Student: The target is the transcriptional regulator NrdR from Veillonella magna.

Target sequence: MRCPYCKHEDSRVTDSRATDDGKSIRRRRQCMSCGRRFTTYEYIDRPPLAVIKRSGGTEMFDANKLLRGISRSCNKRGIDSEVLEGIVKSVEESLRSEGKMEVPTERIGELVLDQLRDIDQVAYVRFASVYRKFDNIDSFMDELEQLKKLSNNRRGRRQQGDSDD

Starting minibinder: IKEELKRLLKKIEEEGDFFESLDELIELLREFMRENPDPKSPDRKEIDKEFLKVKKKASDWFFENI

A model of the two together, with the target as the first chain:
Amino acid sequence: MRCPYCKHEDSRVTDSRATDDGKSIRRRRQCMSCGRRFTTYEYIDRPPLAVIKRSGGTEMFDANKLLRGISRSCNKRGIDSEVLEGIVKSVEESLRSEGKMEVPTERIGELVLDQLRDIDQVAYVRFASVYRKFDNIDSFMDELEQLKKLSNNRRGRRQQGDSDD
Amino acid sequence: IKEELKRLLKKIEEEGDFFESLDELIELLREFMRENPDPKSPDRKEIDKEFLKVKKKASDWFFENI
């Protein structure tokens, strides 16, 4: 590993431990030339995840872009930024666990909507209002009421399932 | 109520603040539908068209930015 101070390429590992989340290995290193100590983290290499846009083009999944989009739908709801970051992390994990290298942008929207259902009903309805398709204002208003009902049922069902397990 | 709704839809289209205006929009739509119960009336069809135009623009922006 190249030393960040003197650029010598030889270092010795003095300690290796899994991080608290178990997703990386923290290694404490000492440069064989200058003797300075530094820390490195080893992660499993992740293949890039492509997003198929509605226009048919593709772009790389960008967690910061998704965070900005979700933050817009949650404006003035007082949702902690750490909660929004958790949604983005959960969505990325779900997408990568599906094993596909390309996902439609609609799938991202679906996963975000699933997360919001259990976090904030107003944000959930706002997000659903752009995600779902409607033919007229009647179907729009009817769908919003149905989404409120489904959000409440999901929370009750999750609580009941937790109790069973 | 129709004119208030049209002003809000125009504001949303020009400013792109669909999410920020959604709560107000829902309340105006609810009141408009109560005052105009026939979904096939000319006023209903006019508002449907304007709403769907604004909603489509907001949806296209949203999916481009996630």

Tutor: The structures here, and every verdict on whether an edit strengthens, weakens or preserves binding, come from computation rather than measurement.

Student: What is the net effect on binding of S59R?

Tutor: No net effect is predicted. In the binder's third helix, Ser59 hydrogen-bonds to the target's Arg54 and Val130 backbone. Arginine reaches the Tyr131 backbone and lies against Val130 and Lys133, but brings a positive charge near Arg54. Gain and cost may cancel, and the starting sequence remains the working design.

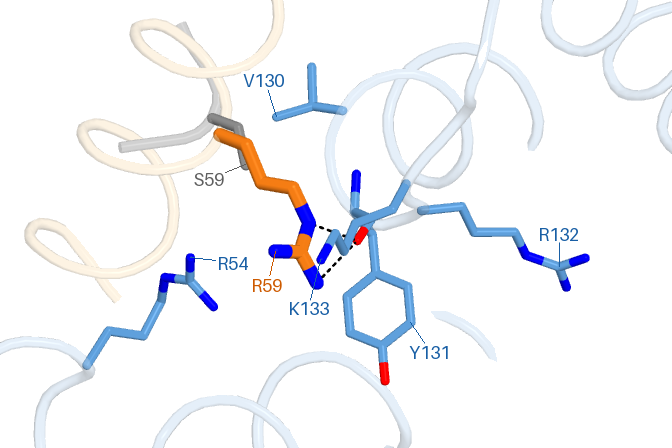
S59R near target Arg54 and Val130 to Lys133, with the old side chain gray, the new one orange and target residues blue. Throughout, dashed lines are the polar contacts of just the one model drawn; only those that persist from model to model count as bonds in the text.

Student: Is E20H worth synthesizing for tighter binding?

Tutor: Probably not; predicted binding is unchanged. Glu20, in the binder's second helix, gives up its salt bridge with target Arg72, and histidine rests against Lys76 instead. That bridge seems dispensable.

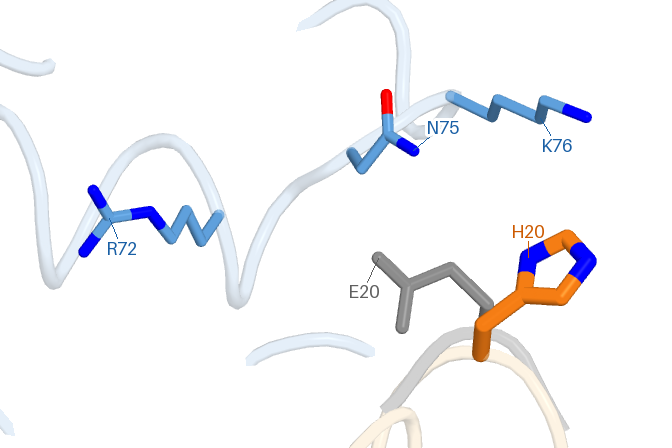
E20H with target Arg72, Asn75 and Lys76.

Student: Does F19L/D60N/F62Q/E64A bring about stronger binding?

Tutor: No, modelled binding matches the working design. Leu19 keeps Phe19's contacts with target Ser73, Arg126 and Val130 but loses Arg72. In the third helix, Asn60 turns a salt bridge with target Arg54 into a hydrogen bond. Gln62 trades contact with Phe127 for hydrogen bonds to Gly69, Ser73 and Tyr131, and Ala64 removes a negative charge near Glu59. Individual gains and losses could be masking each other.

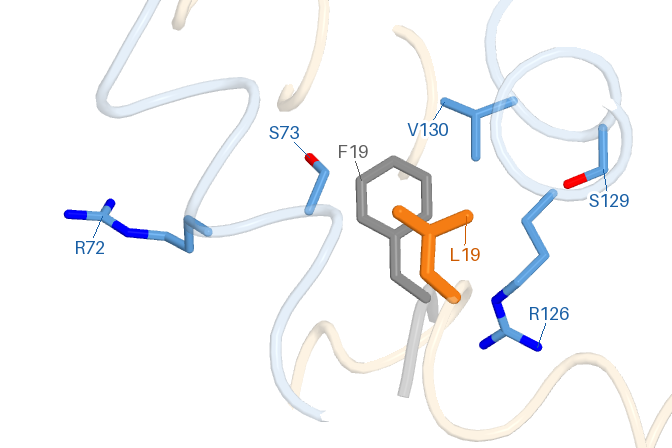
F19L with target Arg72, Ser73, Arg126 and Val130.

Student: Evaluate N65H: better binder, worse binder, or equivalent?

Tutor: Equivalent, by prediction. At the end of the binder's third helix, both asparagine and histidine only graze target Lys65 and Gly69, so the ring probably has little to grip.

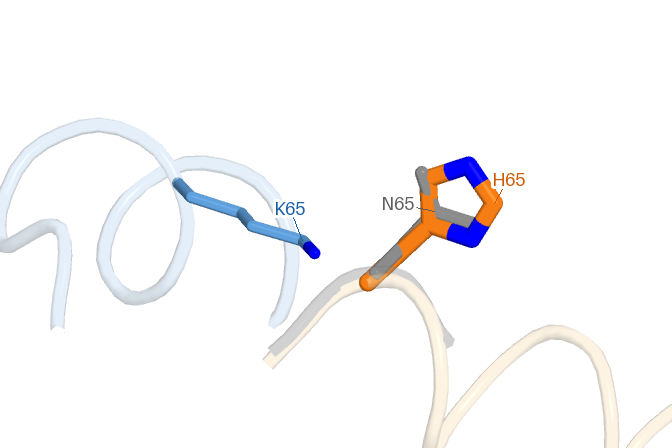
N65H beside target Lys65.

Student: Is F19M/E20D/K55W/I66W favourable or unfavourable for binding?

Tutor: Neither; it is predicted to be neutral. Met19 loses target Arg72, and the shorter Asp20 swaps its bridge to Arg72 for a hydrogen bond with Asn75. In the third helix, Lys55 bonds to the target backbone at Ser129, Val130 and Arg132; tryptophan keeps only the Ser129 bond and leans on Lys133 and Phe134. At the binder's tip, Ile66 touches target Leu66 and Ile108, whereas tryptophan spreads over Leu66, Gly109, Val112 and Phe127. Despite that broader coverage, the set gains nothing overall.

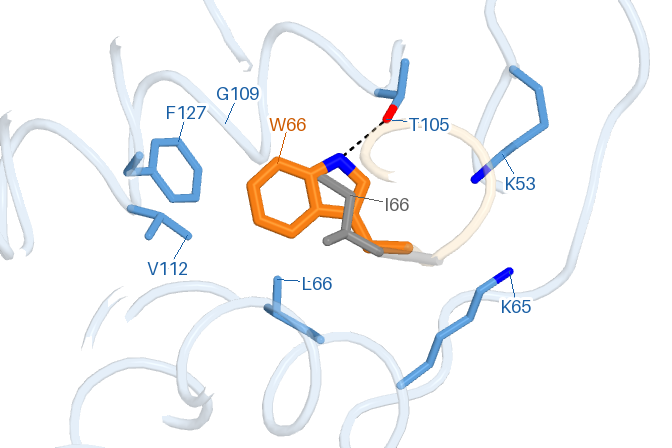
I66W among target Leu66, Thr105, Gly109, Val112 and Phe127.

Student: Does F32I reduce the binder's affinity?

Tutor: No, it leaves predicted affinity as is. Phe32, in the second helix, touches target Ile137, and the smaller isoleucine makes no lasting contact. Binder Leu29 and Phe51 also cover Ile137, which may make the ring redundant.

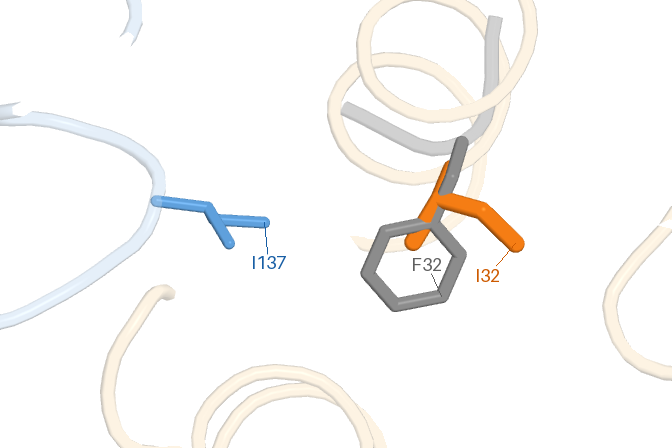
F32I near target Ile137.

Student: What net effect does F19D have?

Tutor: None is predicted. Aspartate gives up the ring's contact with target Val130, but hydrogen-bonds to Ser73 and stays beside Arg72 and Arg126, whose positive charges should suit it. Binder Gly16 and Glu20 lose their bonds to Arg72. The site apparently accepts a polar side chain.

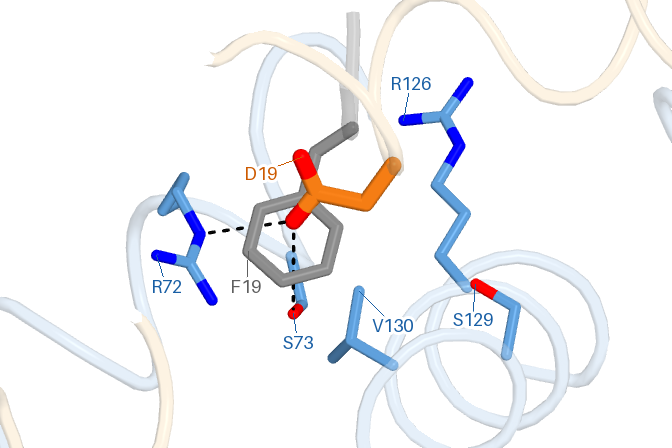
F19D with target Arg72, Ser73, Arg126 and Val130.

Student: Would F19I/L22V/K55D/A58E be worth making?

Tutor: No, it is predicted to bind worse, and the binder shifts on the target. Ile19 leaves the Ser73, Arg126 and Val130 site for Val122. In the same helix, Val22 abandons Leu22's partners, Arg126 and Ser129, for Gln121, Val122, Leu147 and Lys148. Asp55 loses lysine's backbone bonds and finds one to Phe134, while Glu58, replacing an alanine that skimmed Val130, bridges to Arg72. Short, branched side chains may fit the original site poorly, but no single edit can be blamed. We keep the starting design.

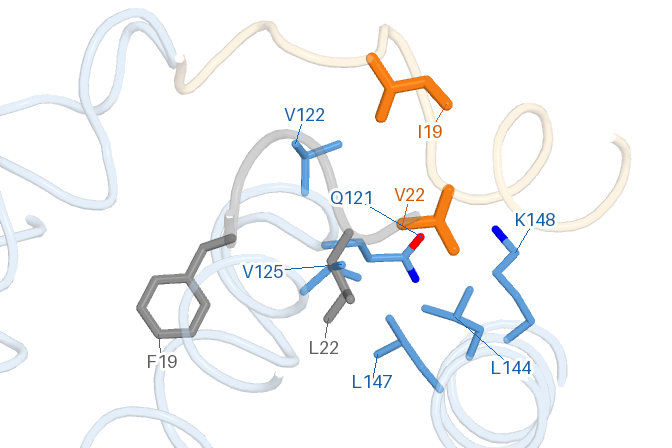
L22V and F19I near target Gln121, Val122, Leu147 and Lys148, with the old binder laid onto the new pose.

Student: Does K55V give stronger binding than the working design?

Tutor: No, computed binding is about the same. Valine's side chain cannot hydrogen-bond, so the links to the target backbone at Ser129, Val130 and Arg132 vanish, leaving a faint touch on Ser129. The contacts don't explain why that costs so little.

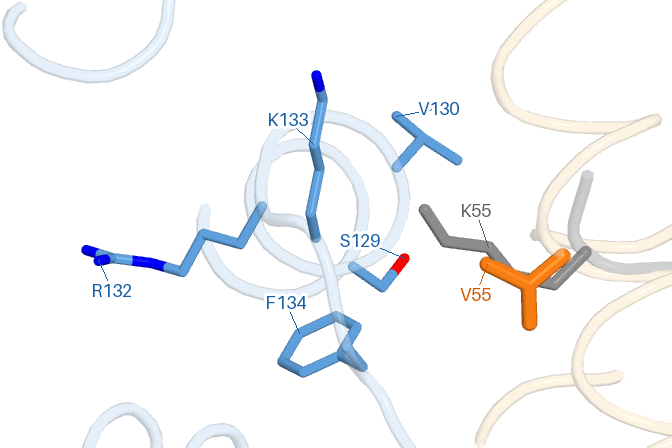
K55V with target Ser129, Val130, Arg132 and Phe134.

Student: How does I47V rate: better, worse or equivalent?

Tutor: Equivalent in the model. Shortening this third-helix side chain by a carbon nearly removes its contact with target Ile137. Like binder position 32, it seems peripheral to that patch.

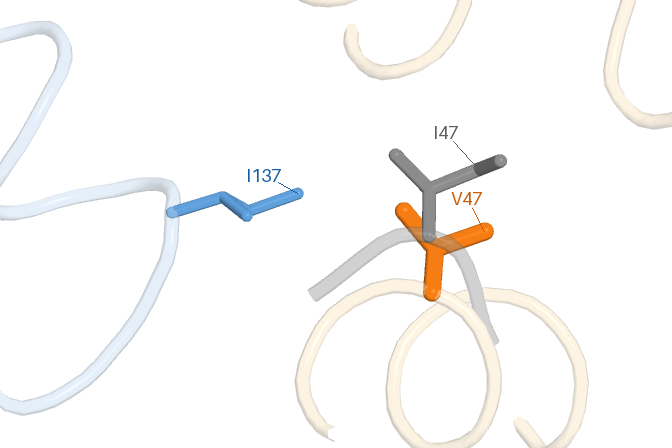
I47V beside target Ile137.

Student: Would you call I26M favourable or unfavourable?

Tutor: Favourable, by prediction. In the second helix, methionine meets the same target residues as isoleucine, Met141 and Leu144, and its flexible, unbranched chain may settle better against that hydrophobic surface. Nearby, binder Asp23 gains a salt bridge with target Lys148, and binder Arg30 no longer sits close to that like charge. This becomes the working design.

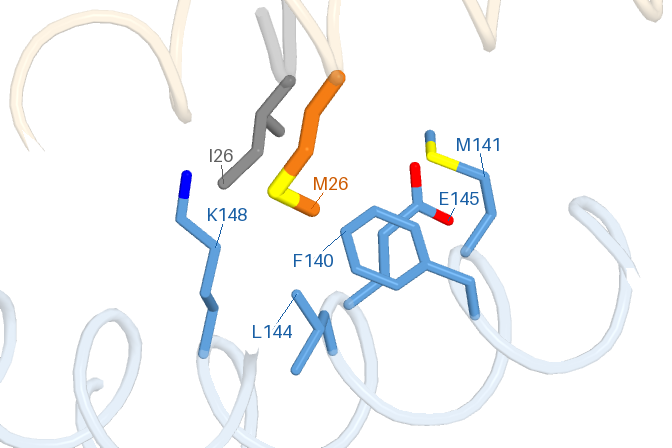
I26M with target Met141, Leu144 and Lys148.

Student: Does L29I/D48N/K55H/S59R lower affinity?

Tutor: No, it raises predicted affinity. Ile29 keeps leucine's contacts with target Ile137, Phe140 and Met141. In the third helix, Asn48 keeps aspartate's hydrogen bond to the Ile137 backbone while shedding a negative charge, which may help near target Asp135 and Asp138. His55 retains the Ser129 bond and Phe134 contact but releases the backbone of Val130 and Arg132. Arg59 now bonds to both, and to Tyr131.

Since S59R alone looked neutral earlier, histidine may be making room for it, though no edit can take the credit separately. All four are carried forward.

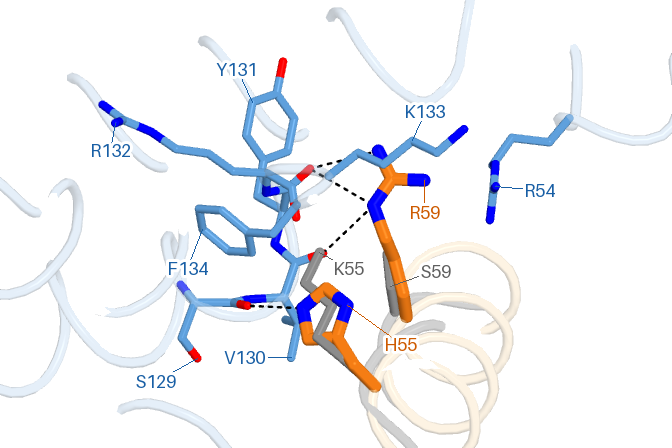
S59R and K55H with target Arg54 and Ser129 to Phe134.

Student: What is the net effect of F19Q?

Tutor: A predicted gain in binding. Glutamine loses the ring's contact with target Arg72, but stays against Arg126 and Val130 and hydrogen-bonds to Ser73. Binder Leu22 also gains contact with target Phe140 and Leu144. Aspartate made the Ser73 bond without reaching Val130, while leucine and methionine reached Val130 without that bond. Doing both may be the advantage, although those variants had different backgrounds. Gln19 joins the working design.

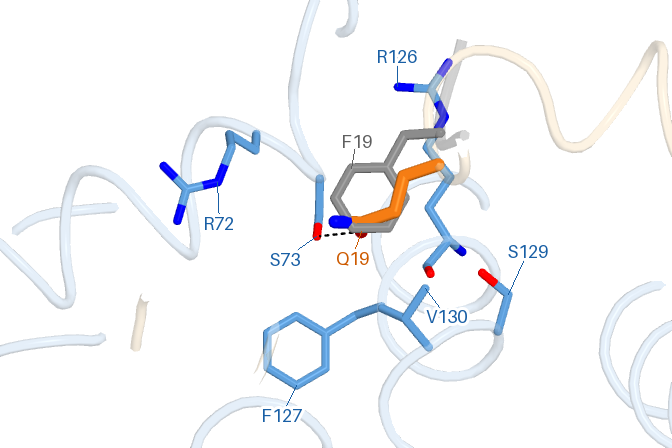
F19Q with target Arg72, Ser73, Arg126 and Val130.

Student: Is I29L/M33I/D38N/W61D worth synthesizing?

Tutor: Probably not; binding looks unchanged in the model. Restoring Leu29 preserves the same hydrophobic contacts. A turn along the helix, Ile33 touches target Ile137 instead of Met33's Asp138 and Met141. Binder position 38, in a loop, has no stable partner either way. Asp61, in the third helix, loses tryptophan's contact with target Arg72, while binder Glu20 regains its bridge there, perhaps compensating.

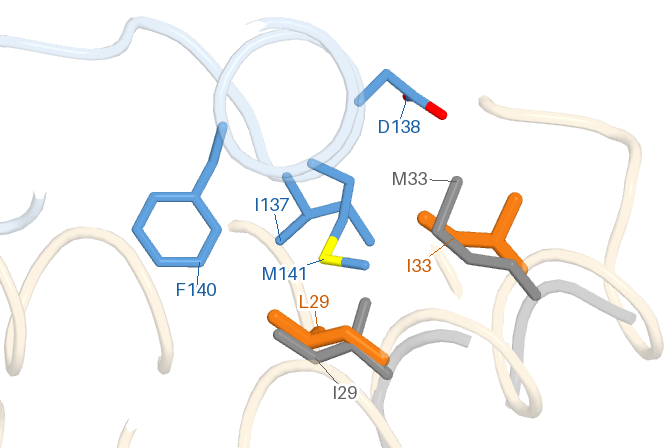
I29L and M33I with target Ile137, Asp138, Phe140 and Met141.

Student: Does F51M strengthen binding?

Tutor: No, it is expected to match the working design. From the third helix, methionine covers target Ile137 and Phe140 as phenylalanine does, suggesting that hydrophobic bulk serves here without a ring.

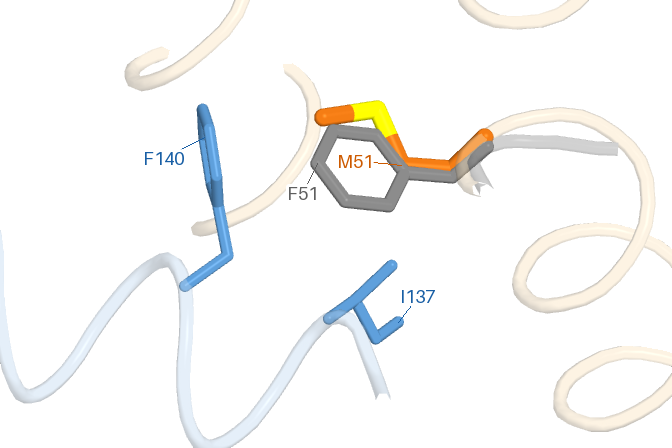
F51M against target Ile137 and Phe140.

Student: Evaluate E64D: better, worse or equivalent?

Tutor: Equivalent, as computed. The shorter acid no longer sits near target Glu59, and the backbone hydrogen bond to target Lys65 survives, though binder Phe63 loses its bond to Thr105. A main-chain bond plausibly depends little on the side chain.

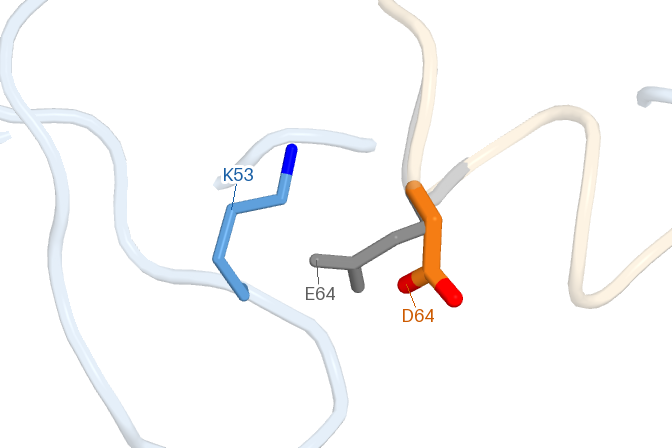
E64D near target Lys53.

Student: Is R44K favourable or unfavourable?

Tutor: Neither; the prediction is neutral. In the binder's third helix, lysine preserves arginine's salt bridge with target Asp138 and adds contact with Ile137. Either positive side chain seems to serve.

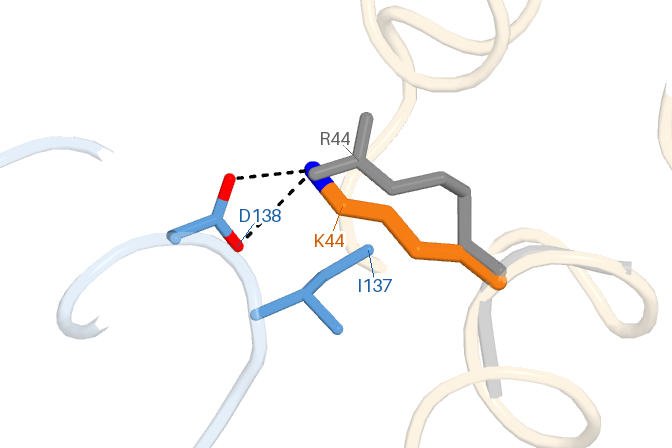
R44K with target Ile137 and Asp138.

Student: Does R30A reduce affinity?

Tutor: No, predicted affinity holds steady. In the working design, Arg30 bridges from the second helix to target Glu145, whereas alanine only brushes Met141. Water competes for such charges, which may explain why the bridge adds little.

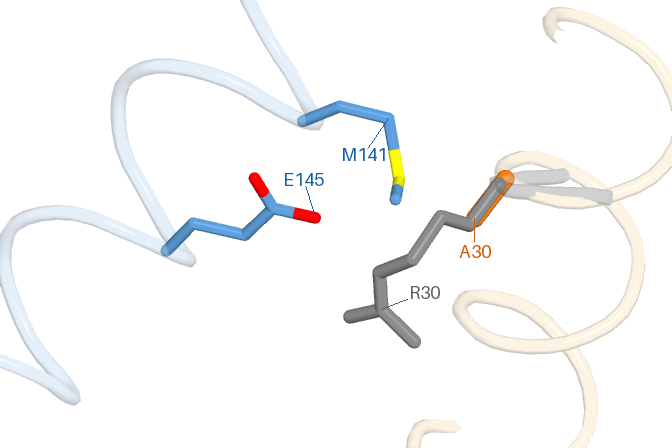
R30A with target Met141 and Glu145.

Student: Which design comes out best overall?

Tutor: The one carrying F19Q/I26M/L29I/D48N/K55H/S59R. It is predicted to bind far better than the start, with a confidently modelled interface.

Final sequence: IKEELKRLLKKIEEEGDFQESLDELMELIREFMRENPDPKSPDRKEINKEFLKVHKKARDWFFENI

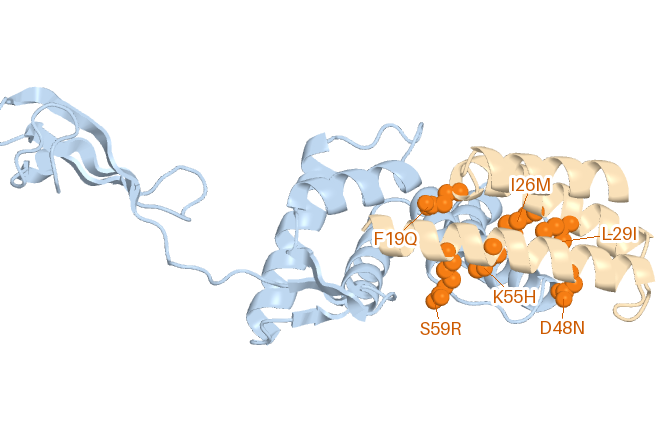
The final complex, with the target pale blue, the binder pale orange and side chains that differ from the start as orange spheres.

Student: So what does this target want from a binder?

Tutor: The predictions favor hydrophobic cover for the target's Ile137, Phe140, Met141 and Leu144. The binder supplies it with Leu22, methionine at 26, isoleucine or leucine at 29, and phenylalanine or methionine at 51. Binder Phe18, Phe62 and Phe63 extend the cover toward target Val130 and Tyr131, though none is tested alone.

Around that patch, they favor polar side chains that reach a partner: glutamine at 19 for target Ser73 and, as a set, Asn48, His55 and Arg59 for the target backbone at Ile137, Ser129, Tyr131 and Arg132. Binder Asp23 pairs with target Lys148, and either positive residue at 44 pairs with Asp138. Binder positions 20, 30, 32, 47, 64 and 65 tolerate the substitutions tried.

Avoid combining short, branched residues at 19 and 22 with acids at 55 and 58, the set that displaces the binder in the model. And don't assume that an extra salt bridge or a bigger ring will improve predicted binding; the gains here come with close-fitting hydrophobic side chains and well-placed hydrogen bonds.